Designing a minibinder against a Pseudomonadota cysteine hydrolase

The target surface covered here is a stretch of largely hydrophobic β-strands, bordered by loops and short helices that mix nonpolar and charged side chains. It belongs to a cysteine hydrolase from Pseudomonadota, possibly one domain of a larger protein, and the binder has 72 residues. All structures and binding effects are computed, and none has been tested experimentally.

Target sequence: MYPSPWSNKRSDKARSAGAPIFLARHIGPAGSPIEPDSPLTMVAQELKLLGGEVVFEKRRANAFEMTGLADNLRSRGATGVVITGMKTQYCVDSTCRAARDLGFDAVLVAEGHTCSDTPMMKAKDIVAHHNATLDGPFCRLVRAEEWNF

Starting binder: NKKKYSEEEKKEIKEALKNINIVIEKKFKKSEELEKELAKAKKEGDEEEIKKIRLKFVKYNNFTQIIFARIQ

Computed backbone of the complex, before any changes:
């Protein structure tokens, strides 16, 4: 029994008709720490406390690549996306750029993404850099308390 | 061309976003804790502890994305 990349059927009691929340679960290649059956790919329990979320699997940084996410969003009448999560310079970056290229109103929450330090940059500087870089050509940057629809 | 959200729908979406930001903040804080532990393990040359911490780090600072549909 293999889970559908779209598991919204399991969330009926918490479903909101107008505003689904999508949780992208990243699956890596065989032999990696995040290979298909790895428990390290599990969605954090704290995120499941929101209810009504739709969990889907992705295998590339770009959440739209080969996942059907764009079609799912459009079938629900969505014209924009609000992007949060991790990691800032990988999946968040790639997904923001893809959303804009696909014609969505891409919104990035300034405080809503994070990453690890790299040898060359601290995580906080990576986050700040990406907020500044992505805002404008690739997304609209908003603060969590100021986000409007 | 844009669909208007009811006031109830707007409230629901804002509450969901607020809750997700709380969860992201918790994961961010945990990631900072693990970075400190990793730095200590590296300074001590403890290769087994470094490996263990890196796996914990994948769990808490993985490639998970949360995407809200914006319906107008």
């Amino acid at each position: 029994m293999y889970p559908s990349p779209w598991s919204n059927k399991r969330s009926d009691k918490a479903r909101s008709a107008g505003a689904p929340i999508f949780l992208a679960r990243h699956i890596g290649p065989a032999g990696s720490p995040i290979e298909p059956d790895s428990p390290l790919t599990m969605v954090a329990q704290e995120l499941k406390l929101l209810g009504g979320e739709v969990v889907f699997e992705k295998r590339r940084a770009n959440a739209f690549e080969m996942t059907g996410l764009a079609d799912n969003l459009r079938s629900r009448g969505a014209t924009g996306v609000v992007i949060t999560g991790m990691k800032t310079q990988y999946c968040v970056d790639s997904t923001c750029r893809a959303a804009r290229d696909l014609g969505f109103d891409a919104v990035l929450v300034a405080e809503g993404h994070t990453c690890s330090d790299t040898p060359m940059m601290k995580a906080k500087d990576i986050v700040a850099h990406h907020n500044a870089t992505l805002d404008g050509p690739f997304c609209r940057l908003v603060r969590a308390e100021e986000w409007n629809f | 061309n844009k669909k208007k959200y009811s006031e109830e729908e707007k409230k629901e979406i804002k509450e969901a976003l607020k809750n997700i930001n709380i969860v992201i903040e918790k994961k961010f804080k945990k990631s900072e804790e693990l970075e400190k532990e990793l730095a200590k393990a590296k300074k001590e040359g403890d290769e087994e502890e470094i490996k263990k911490i890196r796996l914990k780090f994948v769990k808490y600072n993985n490639f998970t994305q949360i995407i809200f549909a914006r319906i107008q």

Each trial makes substitutions in the parent, meaning the best binder so far, and is compared with it.

1. Gln65Leu is predicted to improve binding. The starting design has no reliable placement on the target. Now Leu65, in the binder's strand, forms a backbone hydrogen bond with target Ala24 and nestles against Lys58, Cys91, Val92 and Thr95. This mostly nonpolar pocket probably suits leucine better than a polar amide. The variant becomes the parent.

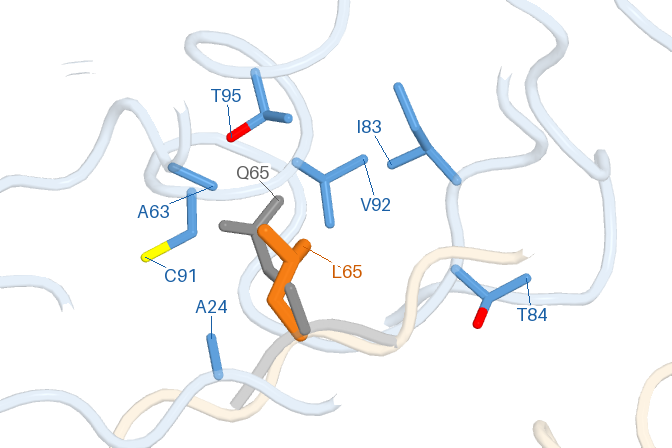
Gln65Leu near target Ala24, Cys91, Val92 and Thr95, with the old side chain gray, the new one orange and target residues blue. Throughout, dashed lines are the polar contacts of just the one model drawn; some don't hold up in repeat predictions, and the text doesn't count them.

2. With Asn62Ile, Leu65Tyr and Phe68Tyr, predicted binding is reduced. The model no longer places the binder with confidence. The parent uses Leu65 in the pocket and Phe68 against target Ile21 and Val82, so extra bulk or a buried hydroxyl could be responsible, though no substitution is isolated. The parent stays.

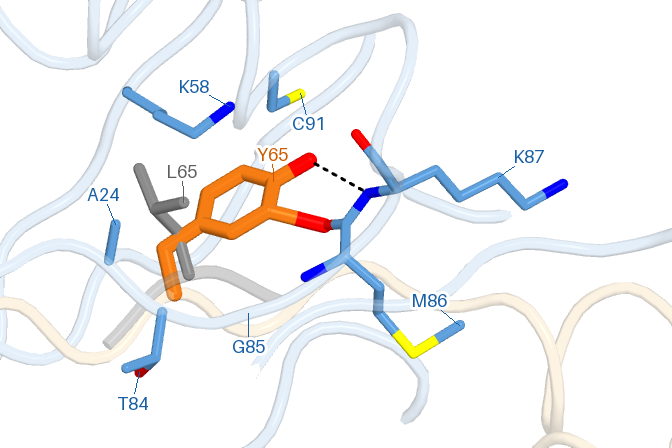
Leu65Tyr beside target Ala24, Lys58 and Cys91.

3. Phe28Leu with Phe68Ile leaves predicted binding unchanged. In the first helix, the smaller Leu28 only grazes target Thr114 and Cys115, where phenylalanine rested. Ile68 loses side-chain contact with target Val82 but keeps the backbone hydrogen bond and still meets Ile21. Neither ring seems essential here, but the parent is retained.

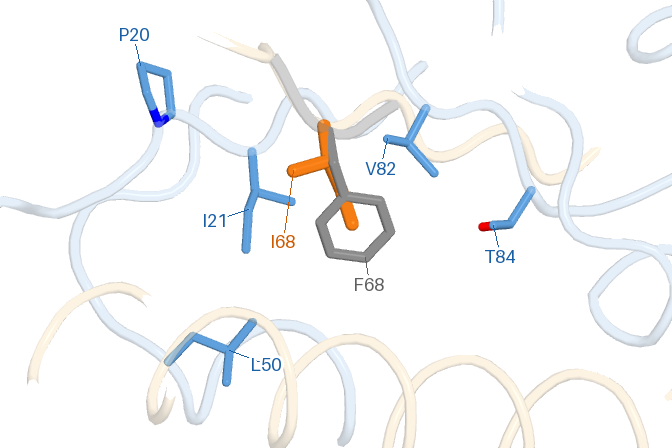
Phe68Ile with target Ile21 and Val82.

4. Val23Tyr, Ile24Met and Arg70His together make no appreciable difference to predicted binding. On the first helix, Tyr23 additionally reaches target Ala44, while Met24 covers Gly85 and Thr114 as isoleucine did. His70 keeps the strand's backbone bonds, giving up a salt bridge to target Asp105 and contact with Trp147, but also an unfavorable approach to Arg140. These effects may cancel, and none is carried forward.

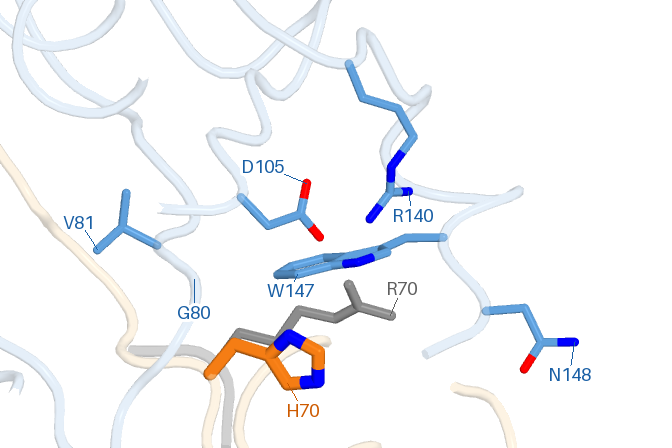
Arg70His among target Asp105, Arg140 and Trp147.

5. Ile13Leu is predicted to improve binding greatly. Isoleucine at this first-helix position touches only target Phe149, whereas leucine also reaches Pro20 and Ile21. Branching farther from the backbone probably fits this hydrophobic patch better, and leucine also favors helices. Nearby, binder Lys14 gains a hydrogen bond to the backbone of target Glu145. This is the new parent.

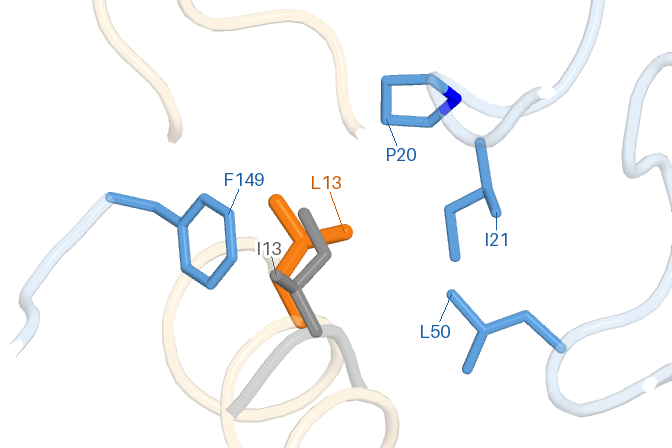
Ile13Leu beside target Pro20, Ile21 and Phe149.

6. Ile24Tyr with Val58Arg gives a far poorer predicted binder. Tyr24 hydrogen-bonds to target Thr84 and Gly85 but leaves His113 and Thr114. In the second helix, Arg58 finds no stable partner where valine lay against target Pro33 and Leu40. The binder shifts, suggesting that one or both larger side chains fit badly. Both are discarded.

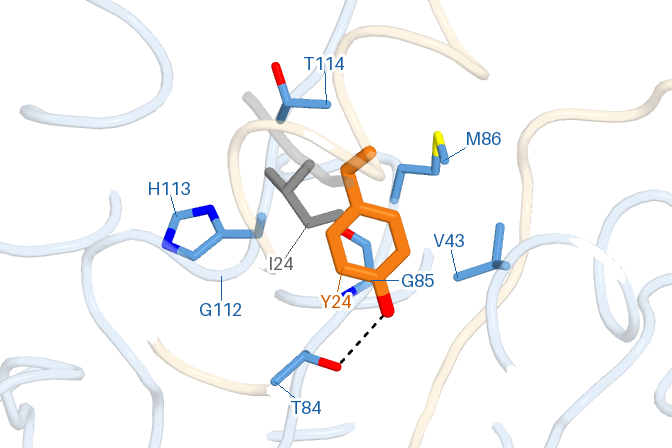
Ile24Tyr near target Thr84, Gly85, His113 and Thr114.

7. After Asn62Asp, predicted binding is unchanged. This loop residue only brushes the target, including Met86 and Lys87, in either form, which may be why the added charge matters little. Asn62 stays.

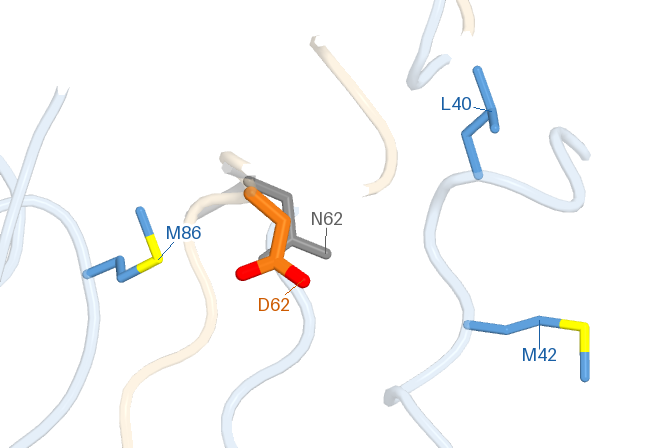
Asn62Asp near target Leu40, Met42 and Met86.

8. The pair Leu13Met and Val23Lys is expected to hurt binding. Met13 keeps target Ile21 and Phe149 but loses Pro20, while Lys23 moves off Glu46 to lie along Leu47 and Leu49. A looser fit at position 13 or a charge beside leucines could explain the loss, and the parent stands.

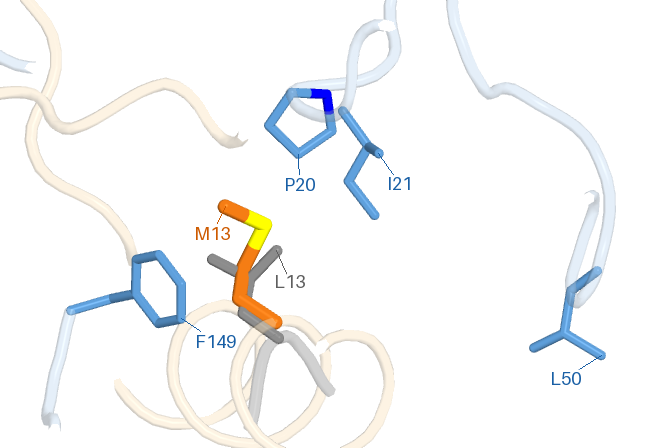
Leu13Met with target Pro20, Ile21 and Phe149.

9. Asn61Glu with Ile66Val yields a better predicted binder. Glu61, on the second helix, keeps the hydrogen bond to target Ser116 and adds a salt bridge to Lys87. In the strand, Val66 preserves isoleucine's contacts with target Leu23 and Leu47 and its backbone bonding to Thr84. The charge pair is the more visible change, but either substitution could contribute. Both enter the parent.

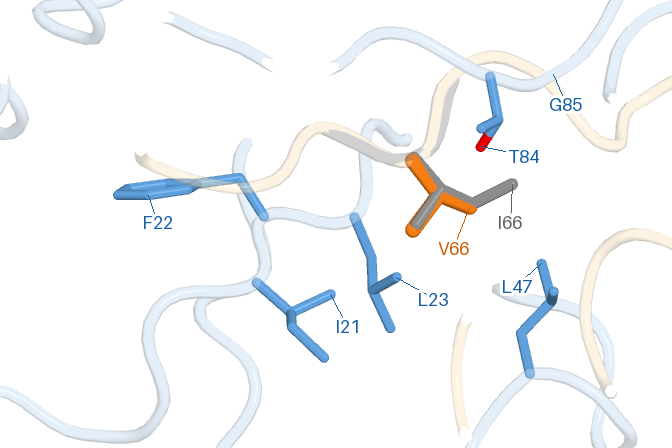
Ile66Val among target Leu23, Leu47 and Thr84.

10. Glu35Lys and Glu61Asn leave predicted binding about the same. Lys35 removes a like-charge encounter between the first helix and target Asp117, while Asn61 hydrogen-bonds to target Lys87 in place of the salt bridge. Either the changes offset each other or that bridge is dispensable. The parent keeps both glutamates.

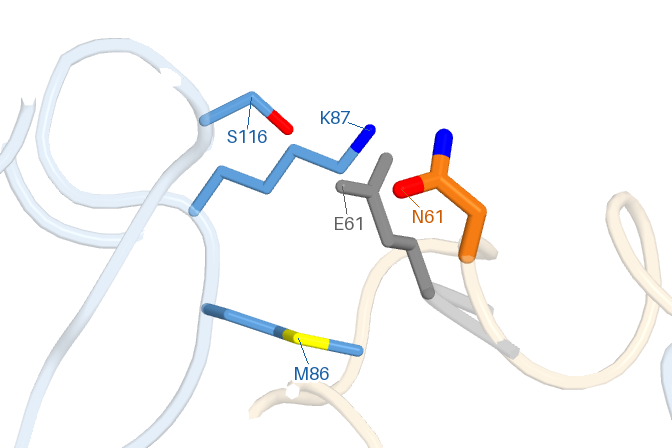
Glu61Asn beside target Lys87 and Ser116.

11. Leu17Ile, Thr64Ile and Arg70His are predicted to impair binding severely. Ile17, in the first helix, loses target Ala144, and loop residue Ile64 trades target Ala24 for Leu47. His70 keeps its backbone bonds but leaves target Val82 and Val107. Since His70 was tolerated in trial 4, suspicion leans toward the isoleucines, although that parent was different. All are dropped.

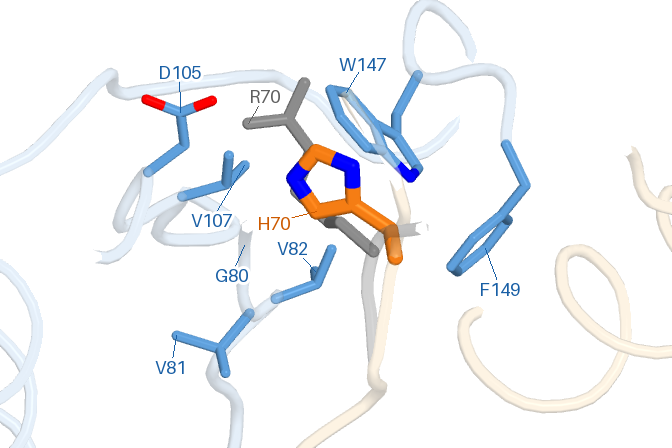
Arg70His with target Val82, Val107 and Trp147.

12. Predicted binding is reduced by Lys10His with Ala16Arg, both in the first helix. His10 adds a hydrogen bond to the backbone of target Phe149, and Arg16 forms a salt bridge with Glu53 while exchanging Leu49 for Ile21. However, the binder's N-terminal region loses contact with target Pro5 and Trp6. Arginine may crowd a spot that suits alanine, but the contacts do not settle it. The parent is kept.

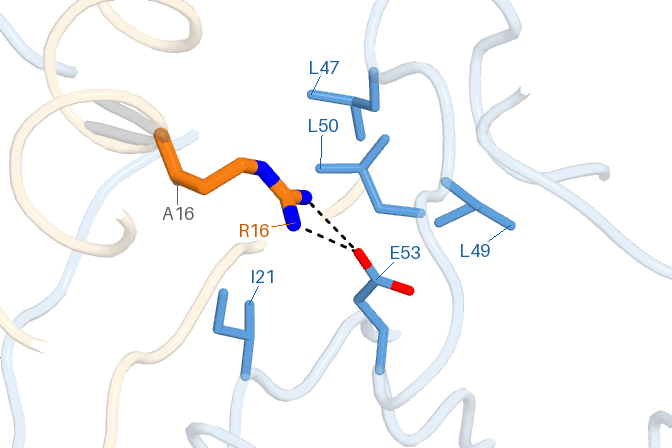
Ala16Arg near target Ile21, Leu49, Leu50 and Glu53.

13. Thr64Pro, Ala69Val and Arg70Lys are expected to help binding. Pro64 retains the backbone bond with target Met86, rests on Leu23 and may stiffen the loop entering the strand. Val69, a good strand former, adds side-chain contact with target Pro20, Phe22, Leu73 and Arg76. Lys70 gains hydrogen bonding to target Thr79 and a salt bridge to Asp105. The credit cannot be divided, and all three are carried forward.

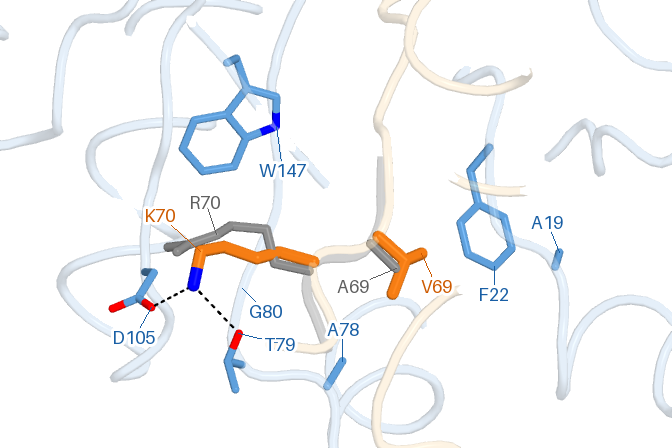
Arg70Lys and Ala69Val with target Phe22, Thr79 and Asp105.

14. With Ile20Val, Ile22Glu and Lys27Arg in the first helix, predicted binding is unchanged. Val20 keeps target Thr84 but loses Leu49, and position 22 has no lasting target contact either way. Arg27 adds a salt bridge to target Glu46, perhaps balancing the lost packing. The parent remains.

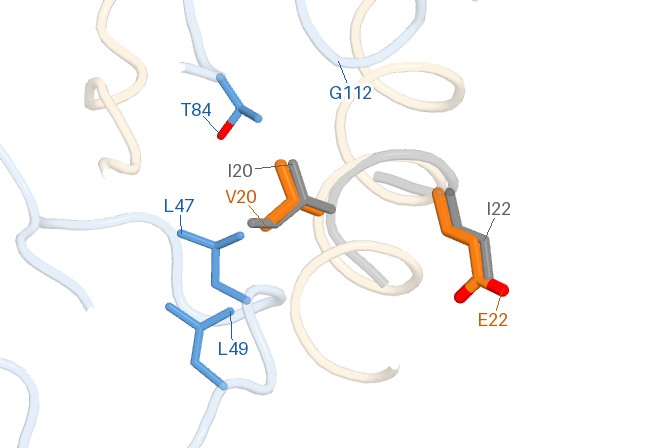
Ile20Val and Ile22Glu, shown with target Leu49 and Thr84.

15. Lys14Gln has no clear effect on predicted binding. Lysine hydrogen-bonds to the backbone of target Glu145 and Trp147, and glutamine to that of Ala144 and Trp147. A neutral donor apparently serves as well as a charged one. Lys14 is retained.

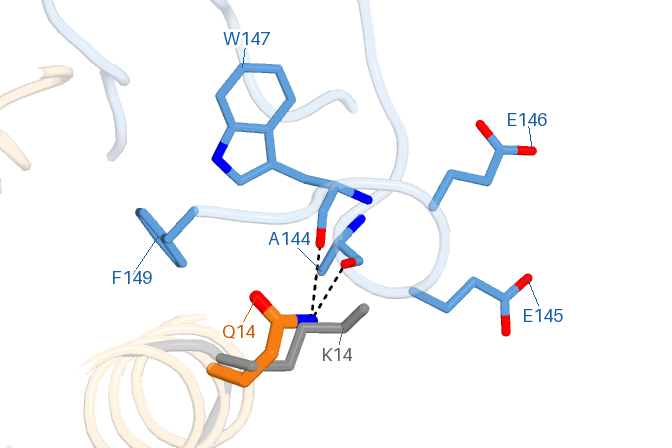
Lys14Gln beside target Ala144, Glu145 and Trp147.

16. Asn19His leaves predicted binding level with the parent. Asparagine on this side of the first helix has no steady partner, while histidine touches target Leu49 and hydrogen-bonds to the Glu46 backbone. These contacts may be too exposed to matter, and the substitution is not kept.

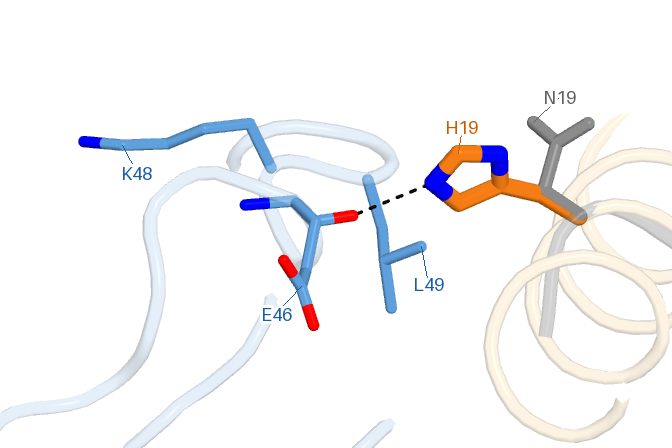
Asn19His near target Glu46 and Leu49.

17. Predicted binding is unchanged by Val23Ile with Ile71Leu. Ile23 meets target Glu46 just as valine does, and Leu71, beyond the strand's end, only skims Gly77, Ala78 and Thr79. The interface is little altered, and the parent stays.

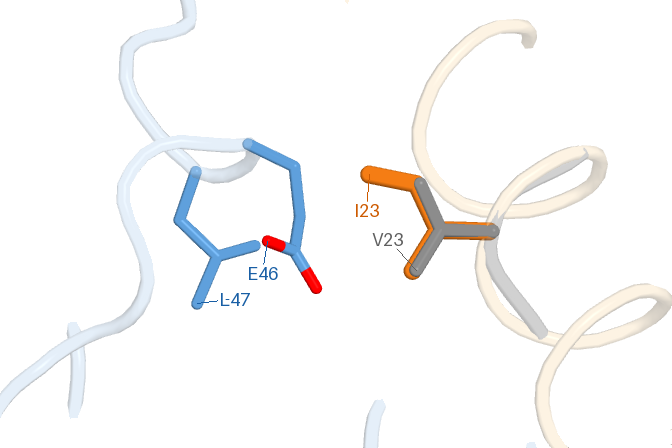
Val23Ile beside target Glu46 and Leu47.

18. Ile71Val with Gln72Arg gives a comparable predicted binder. Before and after, these terminal residues make only glancing contact around target Thr79 and Phe149, so their identity probably matters little. Neither is adopted.

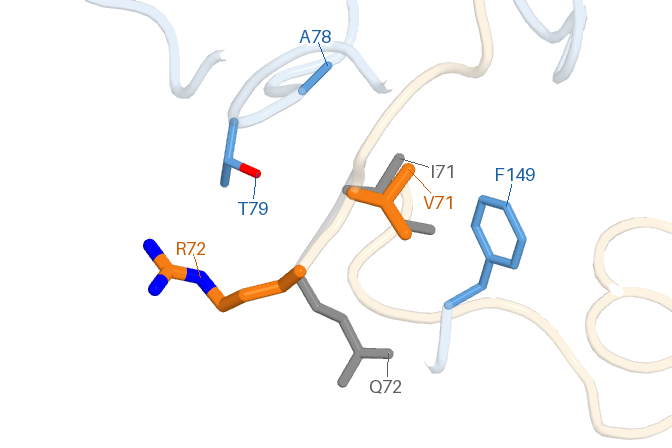
Gln72Arg and Ile71Val near target Ala78, Thr79 and Phe149.

The best design is the one from trial 13, a far better predicted binder than the start, with a confidently modeled interface. It carries Ile13Leu, Asn61Glu, Thr64Pro, Gln65Leu, Ile66Val, Ala69Val and Arg70Lys.

Final binder: NKKKYSEEEKKELKEALKNINIVIEKKFKKSEELEKELAKAKKEGDEEEIKKIRLKFVKYENFPLVIFVKIQ

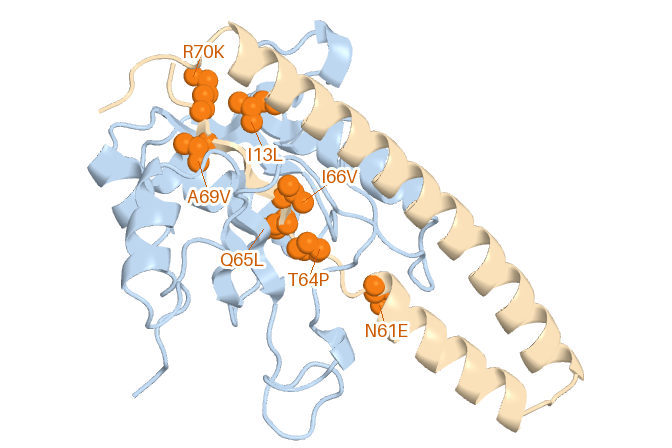
The final complex, with the target pale blue, the binder pale orange and side chains that differ from the start as orange spheres.

The predictions favor a binder whose residues 64 to 70 pair through backbone hydrogen bonds with target segments Pro20 to Ala24 and Thr79 to Met86, with a helix lying alongside. The clearest preferences are for leucine at binder position 65, in the pocket by target Cys91, Val92 and Thr95, and at 13, against target Pro20, Ile21 and Phe149. Nonpolar side chains at binder positions 17, 24, 66, 68 and 69 extend that core. Pro64 and the charge pairs of binder Glu61 with target Lys87 and binder Lys70 with target Asp105 are supported only in combinations. Binder position 14 accepts a charged or neutral hydrogen-bond donor, while 19, 62, 71 and 72 tolerate the changes tried.

On the evidence of combined substitutions, the predictions argue against tyrosine at binder positions 24, 65 or 68, arginine at 16 or 58, and replacing Leu13 or Leu17 with similar hydrophobic residues. Extra polar contacts alone do not reliably improve predicted binding, and close nonpolar fit around the paired strand appears to matter more.